Client: The site on this target has a loop aspartate that the starting nanobody holds with its framework, outside the usual binding loops. The target is an RNA-binding S4 domain-containing protein from Mycoplasmoidaceae, possibly just one domain of it.

Target sequence: MNNSNQKNTVIVKIKSDYIELGKFLKFINVISTGGLSKPFLLENKVLVNNSLEQRRGRKLYDGDVINIKGKTYLLNNH

Starting nanobody: QVQLQESGGGLVQAGGSLRLSCAASGSILSWALMGWYRQAPGKQREFVAISLDELEVSAGSVKGRFTISRDNAKNTVYLQMNSLEPEDTAVYYCNVAQGDGRYWGQGTQVTVSA

This is the structural model for those sequences.
């Protein structure tokens, strides 16, 4: 019963308390440069904790869930 | 506004079990991310388990021992903690994240004695 859907989730480890969404997109290689983050967010559905997010400055913390193009990422700073 | 109240903490011997509860009230969305974090003395607050829609994930350090569950009708999230170890001693915090909002309870102390 526990951990349903967990097999489709990519764990993303960071060393800081948070990472901004634009930097996160570069970190996971969805965009090649930070300057591409705003166009990417405008053209693609990105959810943070099930809410649409289009701001590259949105802060992401430990335990946050990001969905991009049907792929799910779990942020972990441990 | 979301208000969170944890309960169920206490003192338990190693190998024992506890069940934490967190009741949420206020303007909470049925799809909100709800979860448990913990903070031991001198350490950073760390992720323990989260529930979002059908997704339930536990941190590697507690996987197989701690289980998150959720009752949306009561806006309540639970943490079943089994096979407790002294290293699990911490203040456990309930968290709700929805939109830009991130809400925390006051915490409940869990102390595991050898």

Numbering is sequential along each chain, with no antibody scheme. How do the two meet?

Consultant: Every structure and outcome here is computed, and none is measured. That aspartate is the target's Asp62, hydrogen-bonded by the binder's Tyr37 and the backbone of its Phe47. Binder leucines from CDR1 and CDR2 gather around target Val65, while CDR3 forms salt bridges with target Arg55, Arg58 and Asp64.

Client: Taking that as the baseline, what does the binder's serine 58 to tyrosine do?

Consultant: Predicted affinity is lower. This CDR2 serine only grazes target Gln6, and with tyrosine the model finds no reliable pose. So faint a contact doesn't explain the drop.

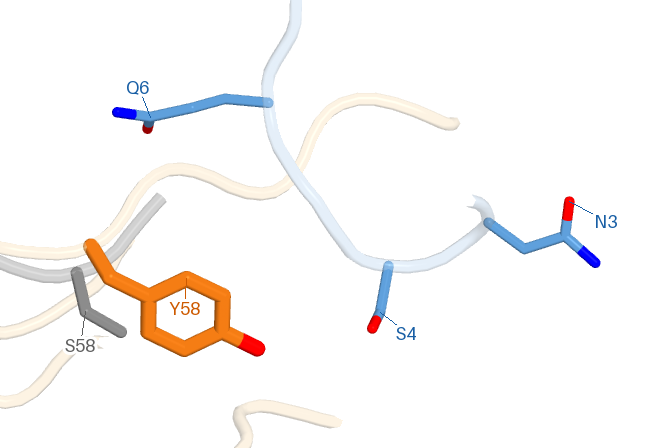
Serine 58 to tyrosine near target Asn3, Ser4 and Gln6, with the old side chain gray, the new one orange and target residues blue. Throughout, dashed lines are the polar contacts of just the one model drawn; the text counts only contacts that most of the models share.

Client: What about isoleucine 50 to threonine, also in CDR2?

Consultant: That is predicted to be harmful. Ile50 lightly touches target Gly63, Val65 and Leu74, and the threonine design has no convincing placement. A hydroxyl may be a poor match for that nonpolar patch.

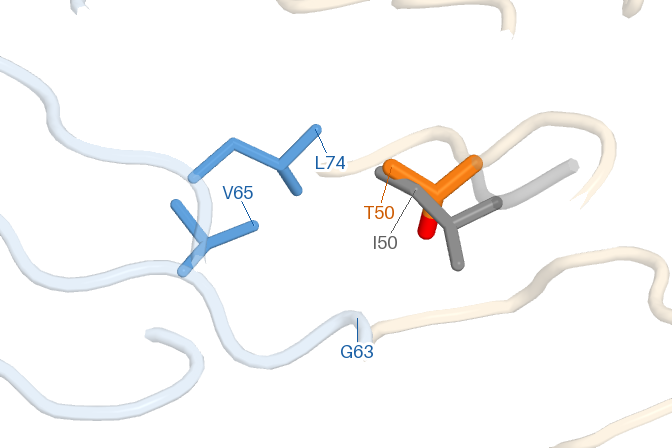
Isoleucine 50 to threonine, with target Gly63, Val65 and Leu74.

Client: And aspartate 100 to threonine, in CDR3?

Consultant: The mutation is expected to reduce affinity. Asp100 forms salt bridges with target Arg55 and Arg58, though it also lies near the like charge of target Glu53. With neutral threonine the pose becomes uncertain, suggesting that the attraction outweighs the repulsion.

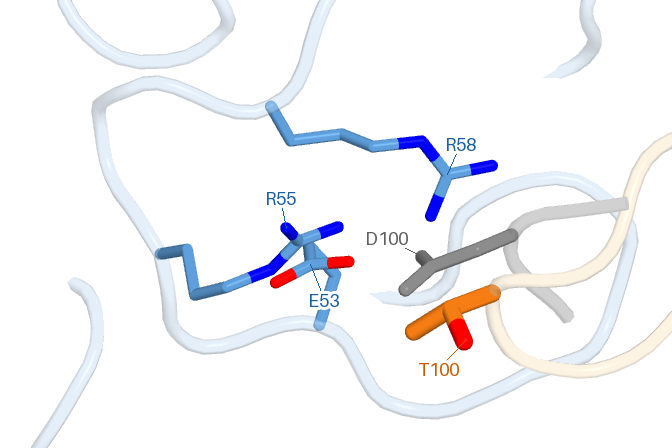
Aspartate 100 to threonine, with target Glu53, Arg55 and Arg58.

Client: How does glutamate 54 to threonine fare?

Consultant: It is predicted to be harmless, with no gain either, so the baseline stays. This CDR2 glutamate brushes target Asn5, and threonine makes no lasting contact. Binder Leu33 also leaves target Val65, and binder Asp53 loses its hydrogen bond to target Asn50, at no evident cost.

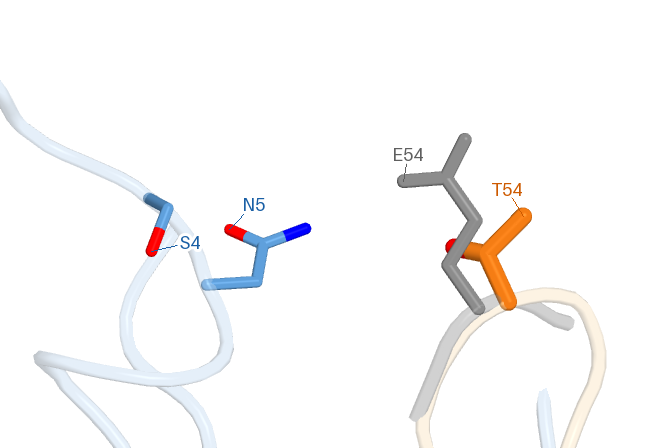
Glutamate 54 to threonine, with target Ser4 and Asn5.

Client: Suppose we combine isoleucine 50 to alanine, glutamate 56 to tyrosine, valine 57 to isoleucine and aspartate 100 to glutamate.

Consultant: Predicted affinity is much lower, and no dependable pose emerges. The mutations affect Ile50's nonpolar patch, Glu56's faint contact with target Asn3 and Gln6, Val57's packing against target Gln6 and Leu74, and Asp100's salt bridges. Glutamate keeps the charge but reaches farther, which might matter, though no single mutation can be blamed.

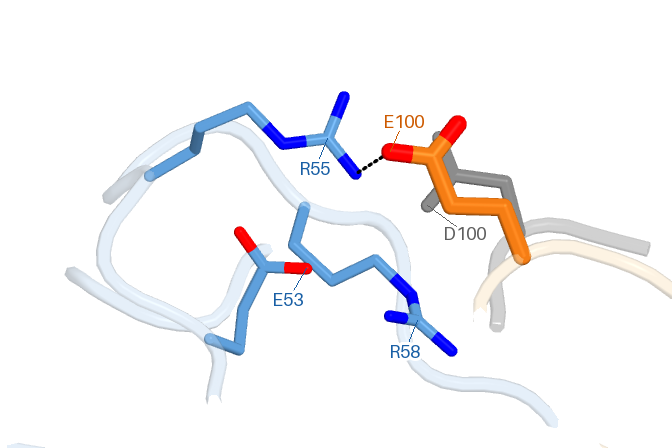
Aspartate 100 to glutamate, with target Glu53, Arg55 and Arg58.

Client: What happens with tryptophan 31 to serine, in CDR1?

Consultant: This design is more likely to bind, by the model, and becomes the baseline. The bulky tryptophan hardly reaches target Asn50, whereas Ser31 makes a backbone hydrogen bond to it. Removing the ring plausibly lets the loop settle against this polar residue.

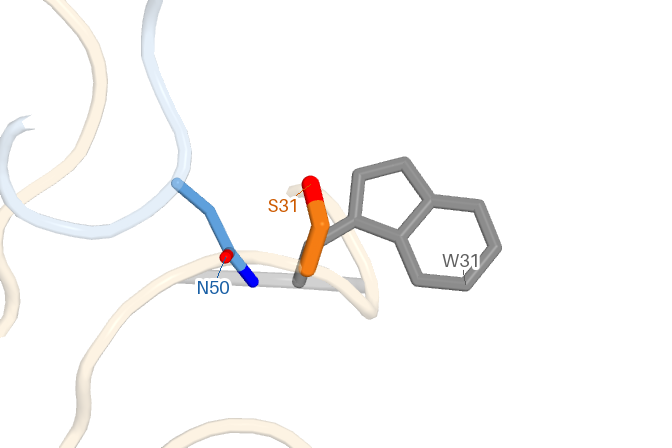
Tryptophan 31 to serine, with target Asn50.

Client: On that baseline, how about leucine 52 to phenylalanine, aspartate 53 to glutamate, glycine 99 to leucine and arginine 102 to glutamine?

Consultant: The predicted effect is strongly negative. In the baseline, Leu52 rests against target Asn49, Asn50 and Val65, and Asp53 hydrogen-bonds to target Asn50. Gly99 has backbone hydrogen bonds to target Ser51 and Arg58, and Arg102 pairs with target Asp64. The variant has no trustworthy pose, and added bulk or lost charge could each be responsible.

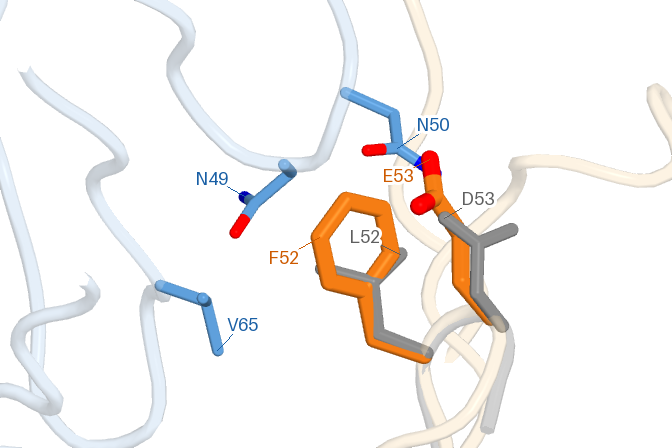
Leucine 52 to phenylalanine and aspartate 53 to glutamate, overlaid on the earlier pose, with target Asn49, Asn50 and Val65.

Client: What does valine 57 to leucine do alone?

Consultant: Predicted affinity is essentially unchanged, and the mutation isn't kept. Leucine stays against target Leu74 but trades target Gln6 for Thr9, while binder Glu46 gains a hydrogen bond to target His78. This spot seems to have room for a longer aliphatic side chain without rewarding it.

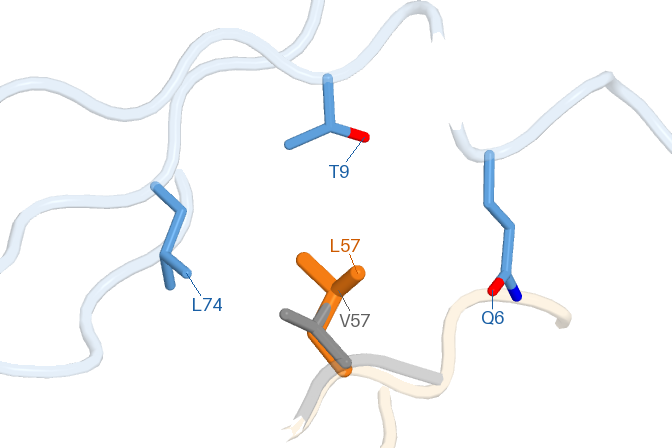
Valine 57 to leucine, with target Gln6, Thr9 and Leu74.

Client: Then take serine 31 to glutamate, leucine 33 to isoleucine, leucine 55 to asparagine and valine 57 to arginine.

Consultant: The combination is predicted to be very harmful. Ser31 bonds to target Asn50, Leu33 lies against target Asn49 and Val65, Leu55 against Val65, and Val57 against target Gln6 and Leu74. The model cannot place the variant with confidence. Polar groups at 55 and 57 may spoil nonpolar packing, but their share isn't isolated.

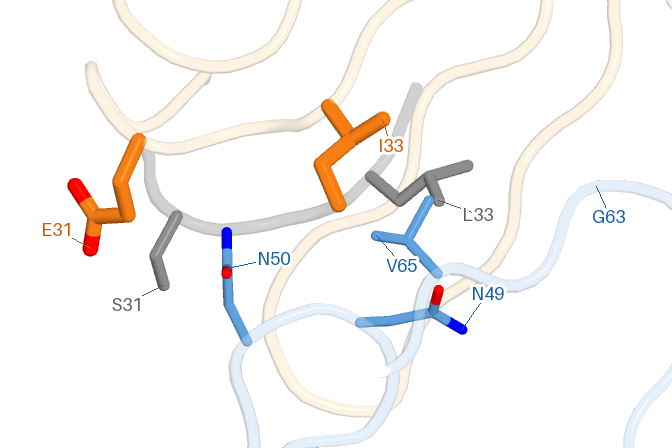
Leucine 33 to isoleucine and serine 31 to glutamate, with target Asn49, Asn50, Gly63 and Val65.

Client: And leucine 33 to phenylalanine, leucine 55 to phenylalanine, glutamate 56 to aspartate and aspartate 100 to glutamate?

Consultant: This design is far less likely to bind, by the model, and has no settled pose. Both leucines touch target Val65, where rigid rings could crowd each other. Glu56 only skims target Asn3 and Gln6, while lengthening Asp100 might misalign its salt bridges. Any of these could contribute.

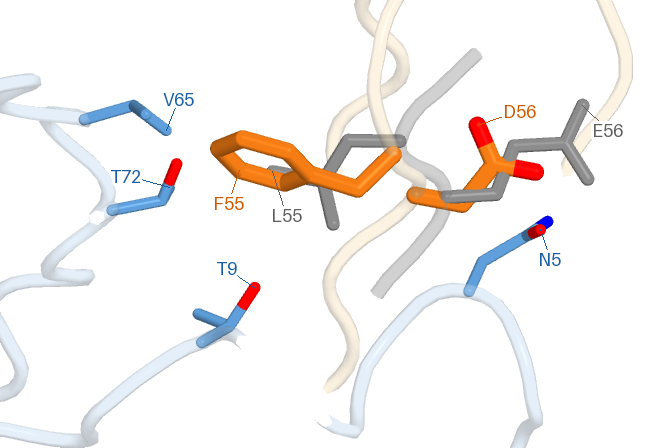
Leucine 55 to phenylalanine and glutamate 56 to aspartate, superimposed on the earlier pose, with target Asn5, Thr9, Val65 and Thr72.

Client: What about serine 58 to tyrosine again, now with Ser31 present?

Consultant: The predicted effect is negative here too. Ser58 has no persistent contact, and tyrosine merely grazes target Gln6. Binder Arg102 gains a hydrogen bond to the backbone of target Asp62, but binder Phe47 comes away from target Gly63. These small shifts give no clear cause.

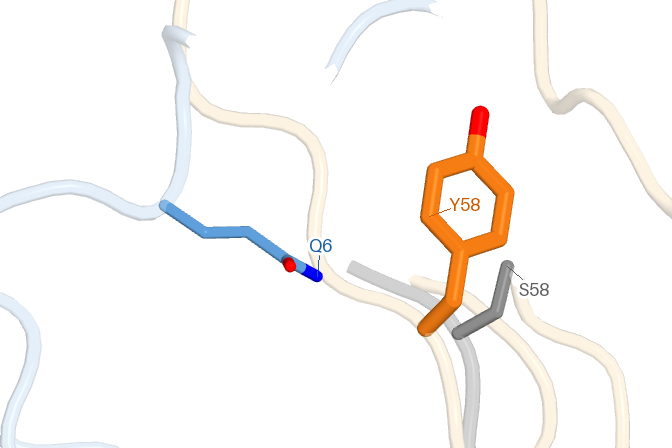
Serine 58 to tyrosine, with target Gln6.

Client: How does arginine 102 to glutamine do by itself?

Consultant: It is expected to reduce affinity sharply. Arg102 forms a salt bridge with target Asp64, and the glutamine design has no reliable pose. Glutamine can hydrogen-bond but is shorter and uncharged, so the ion pair probably anchors CDR3. This mutation alone could account for the drop in the earlier combination containing it.

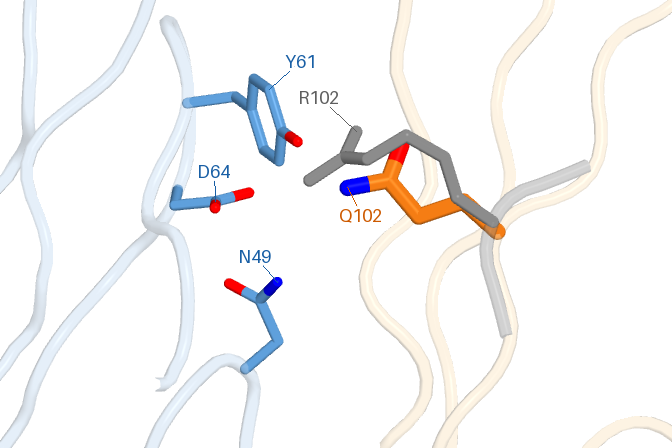
Arginine 102 to glutamine, laid over the earlier pose, with target Asn49, Tyr61 and Asp64.

Client: And glycine 99 to aspartate?

Consultant: Predicted affinity is far lower. Gly99 reaches target Ser51 and Arg58 through its backbone, and with aspartate the placement becomes doubtful. That close approach may leave no room for a side chain, or need a bend that glycine makes most easily.

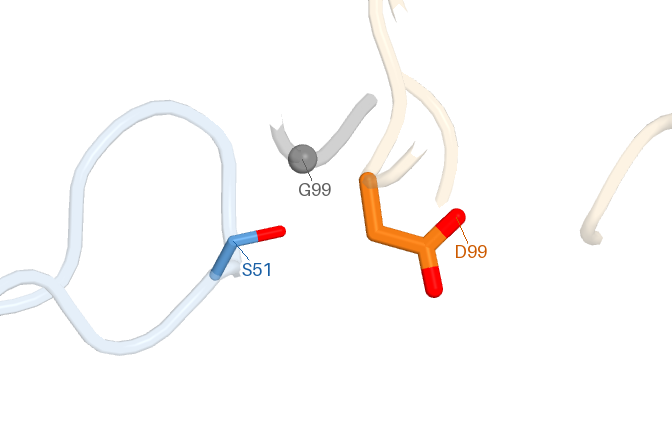
Glycine 99 to aspartate, with target Ser51.

Client: Consider serine 31 to aspartate, leucine 33 to tyrosine, leucine 52 to valine and glycine 99 to phenylalanine.

Consultant: Together they are predicted to be severely harmful, leaving no credible pose. Ser31, Leu33 and Leu52 normally cover the target's Asn49, Asn50 and Val65 patch, and all change shape. Losing Gly99 is also a suspect, given the aspartate result, though this design can't separate the causes.

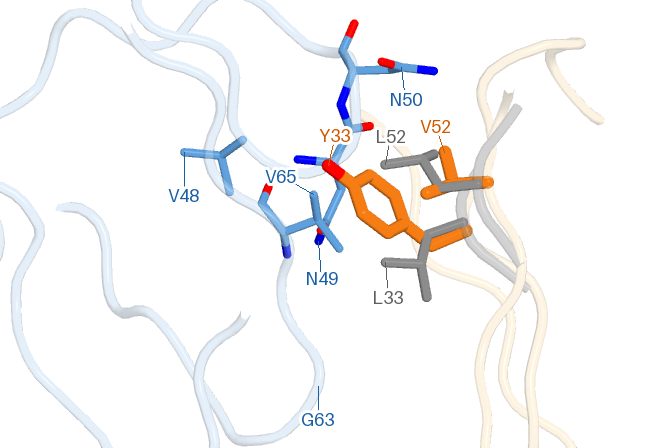
Leucine 33 to tyrosine and leucine 52 to valine, overlaid on the earlier pose, with target Val48, Asn49, Asn50, Gly63 and Val65.

Client: What of leucine 33 to lysine, glutamate 54 to serine, valine 57 to alanine and serine 58 to tyrosine?

Consultant: Predicted affinity is higher, and all four enter the baseline. Lys33 gives up leucine's contact with target Val65 but still lies against target Asn49, adding a hydrogen bond to the backbone of target Gly63 and a salt bridge with target Asp64. Ser54 only brushes target Asn5, where glutamate had a backbone hydrogen bond. Ala57 keeps target Gln6 but loses Leu74, and Tyr58 skims Gln6.

Elsewhere, binder Leu55 gains packing against target Asn5, and binder Arg102 comes near the like charge of target Arg58. Lysine's flexible stem and charged tip offer an appealing explanation, but it isn't tested alone. Tyr58, unfavorable by itself, is evidently tolerated in this company.

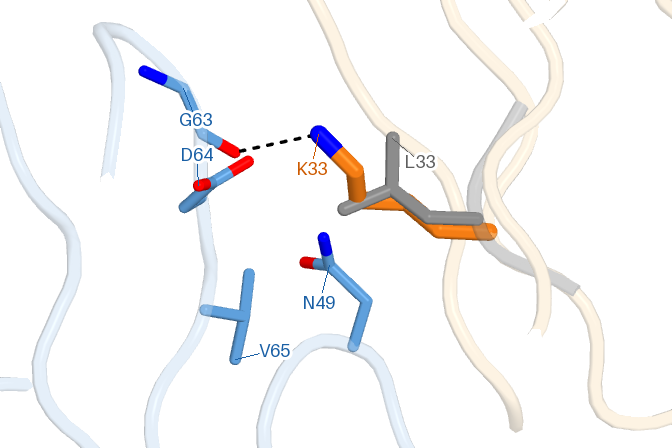
Leucine 33 to lysine, with target Asn49, Gly63, Asp64 and Val65.

Client: From there, what about isoleucine 50 to phenylalanine, leucine 52 to tryptophan, serine 54 to aspartate and tyrosine 58 to leucine?

Consultant: The predicted effect is heavily negative, with no firm pose. Ile50 just touches target Gly63 and Val65, and Leu52 fits against target Asn49, Asn50 and Val65, so large rings may overfill that space. Ser54 and Tyr58 only graze target Asn5 and Gln6, respectively. The individual effects remain unresolved.

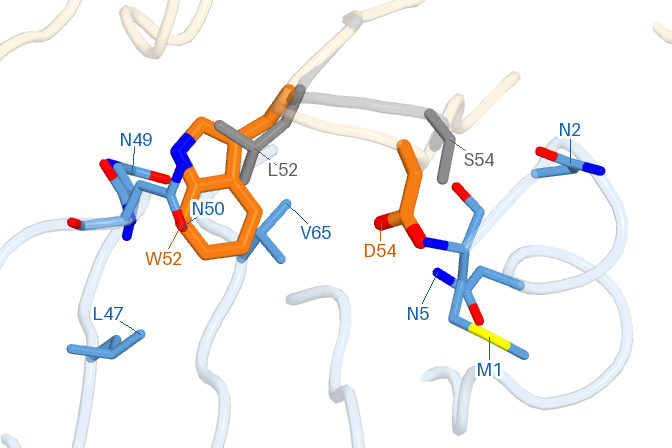
Serine 54 to aspartate and leucine 52 to tryptophan, superimposed on the earlier pose, with target Met1, Asn2, Asn5, Leu47, Asn49, Asn50 and Val65.

Client: And leucine 55 to valine?

Consultant: The design is much less likely to bind, by the model. Leu55 nestles against target Asn5, Gln6 and Val65, whereas valine keeps only a glancing contact with Asn5. Binder Phe47 also loses its packing against target Asp62, although binder Gly99 regains a backbone hydrogen bond to target Arg58. Valine is probably too short to span the gap that leucine fills.

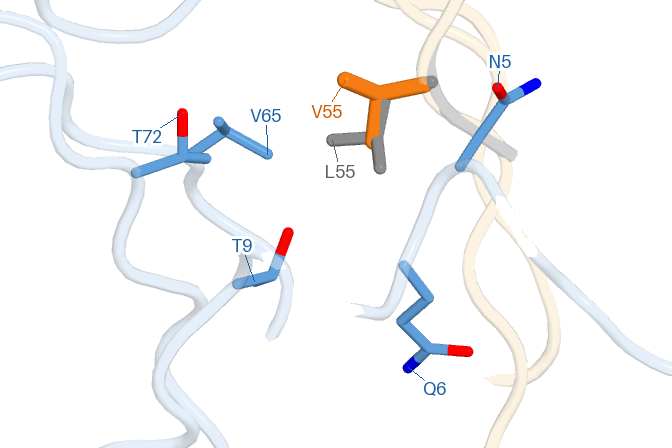
Leucine 55 to valine, with target Asn5, Gln6, Thr9, Val65 and Thr72.

Client: Which design comes out best overall?

Consultant: The one carrying Ser31, Lys33, Ser54, Ala57 and Tyr58. Its predicted affinity is much higher than the starting design's, although the modelled interface is only moderately confident.

Final nanobody: QVQLQESGGGLVQAGGSLRLSCAASGSILSSAKMGWYRQAPGKQREFVAISLDSLEAYAGSVKGRFTISRDNAKNTVYLQMNSLEPEDTAVYYCNVAQGDGRYWGQGTQVTVSA

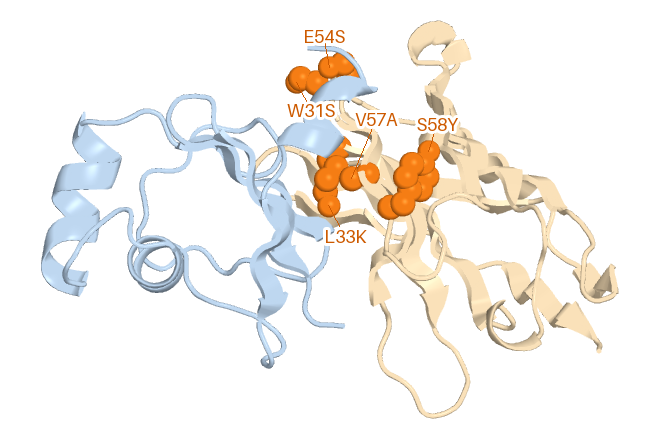
The final complex, with the target pale blue, the binder pale orange and side chains that differ from the start as orange spheres.

Client: So what does this target want from a binder?

Consultant: The predictions favor matched charges, with binder Arg102 facing target Asp64 and binder Asp100 facing target Arg55 and Arg58. Lys33 also pairs with target Asp64, though its support comes from a combination. Around target Val65, they favor aliphatic side chains: isoleucine at binder position 50, leucine at 55 and, less directly tested, leucine at 52. They prefer small residues where the binder's backbone makes the bond, with Ser31 at target Asn50 and Gly99 at target Ser51. The framework's Tyr37 and Phe47 hold target Asp62 in both the starting and final models, but are never varied.

Binder positions 54 and 57 appear more forgiving, and tyrosine at 58 depends on its context. The predictions argue against neutralizing Asp100 or Arg102, replacing Gly99, shortening Leu55 or putting a polar group at 50. Aromatic rings crowded around target Val65 also look unfavorable, though that evidence comes only from designs with several mutations.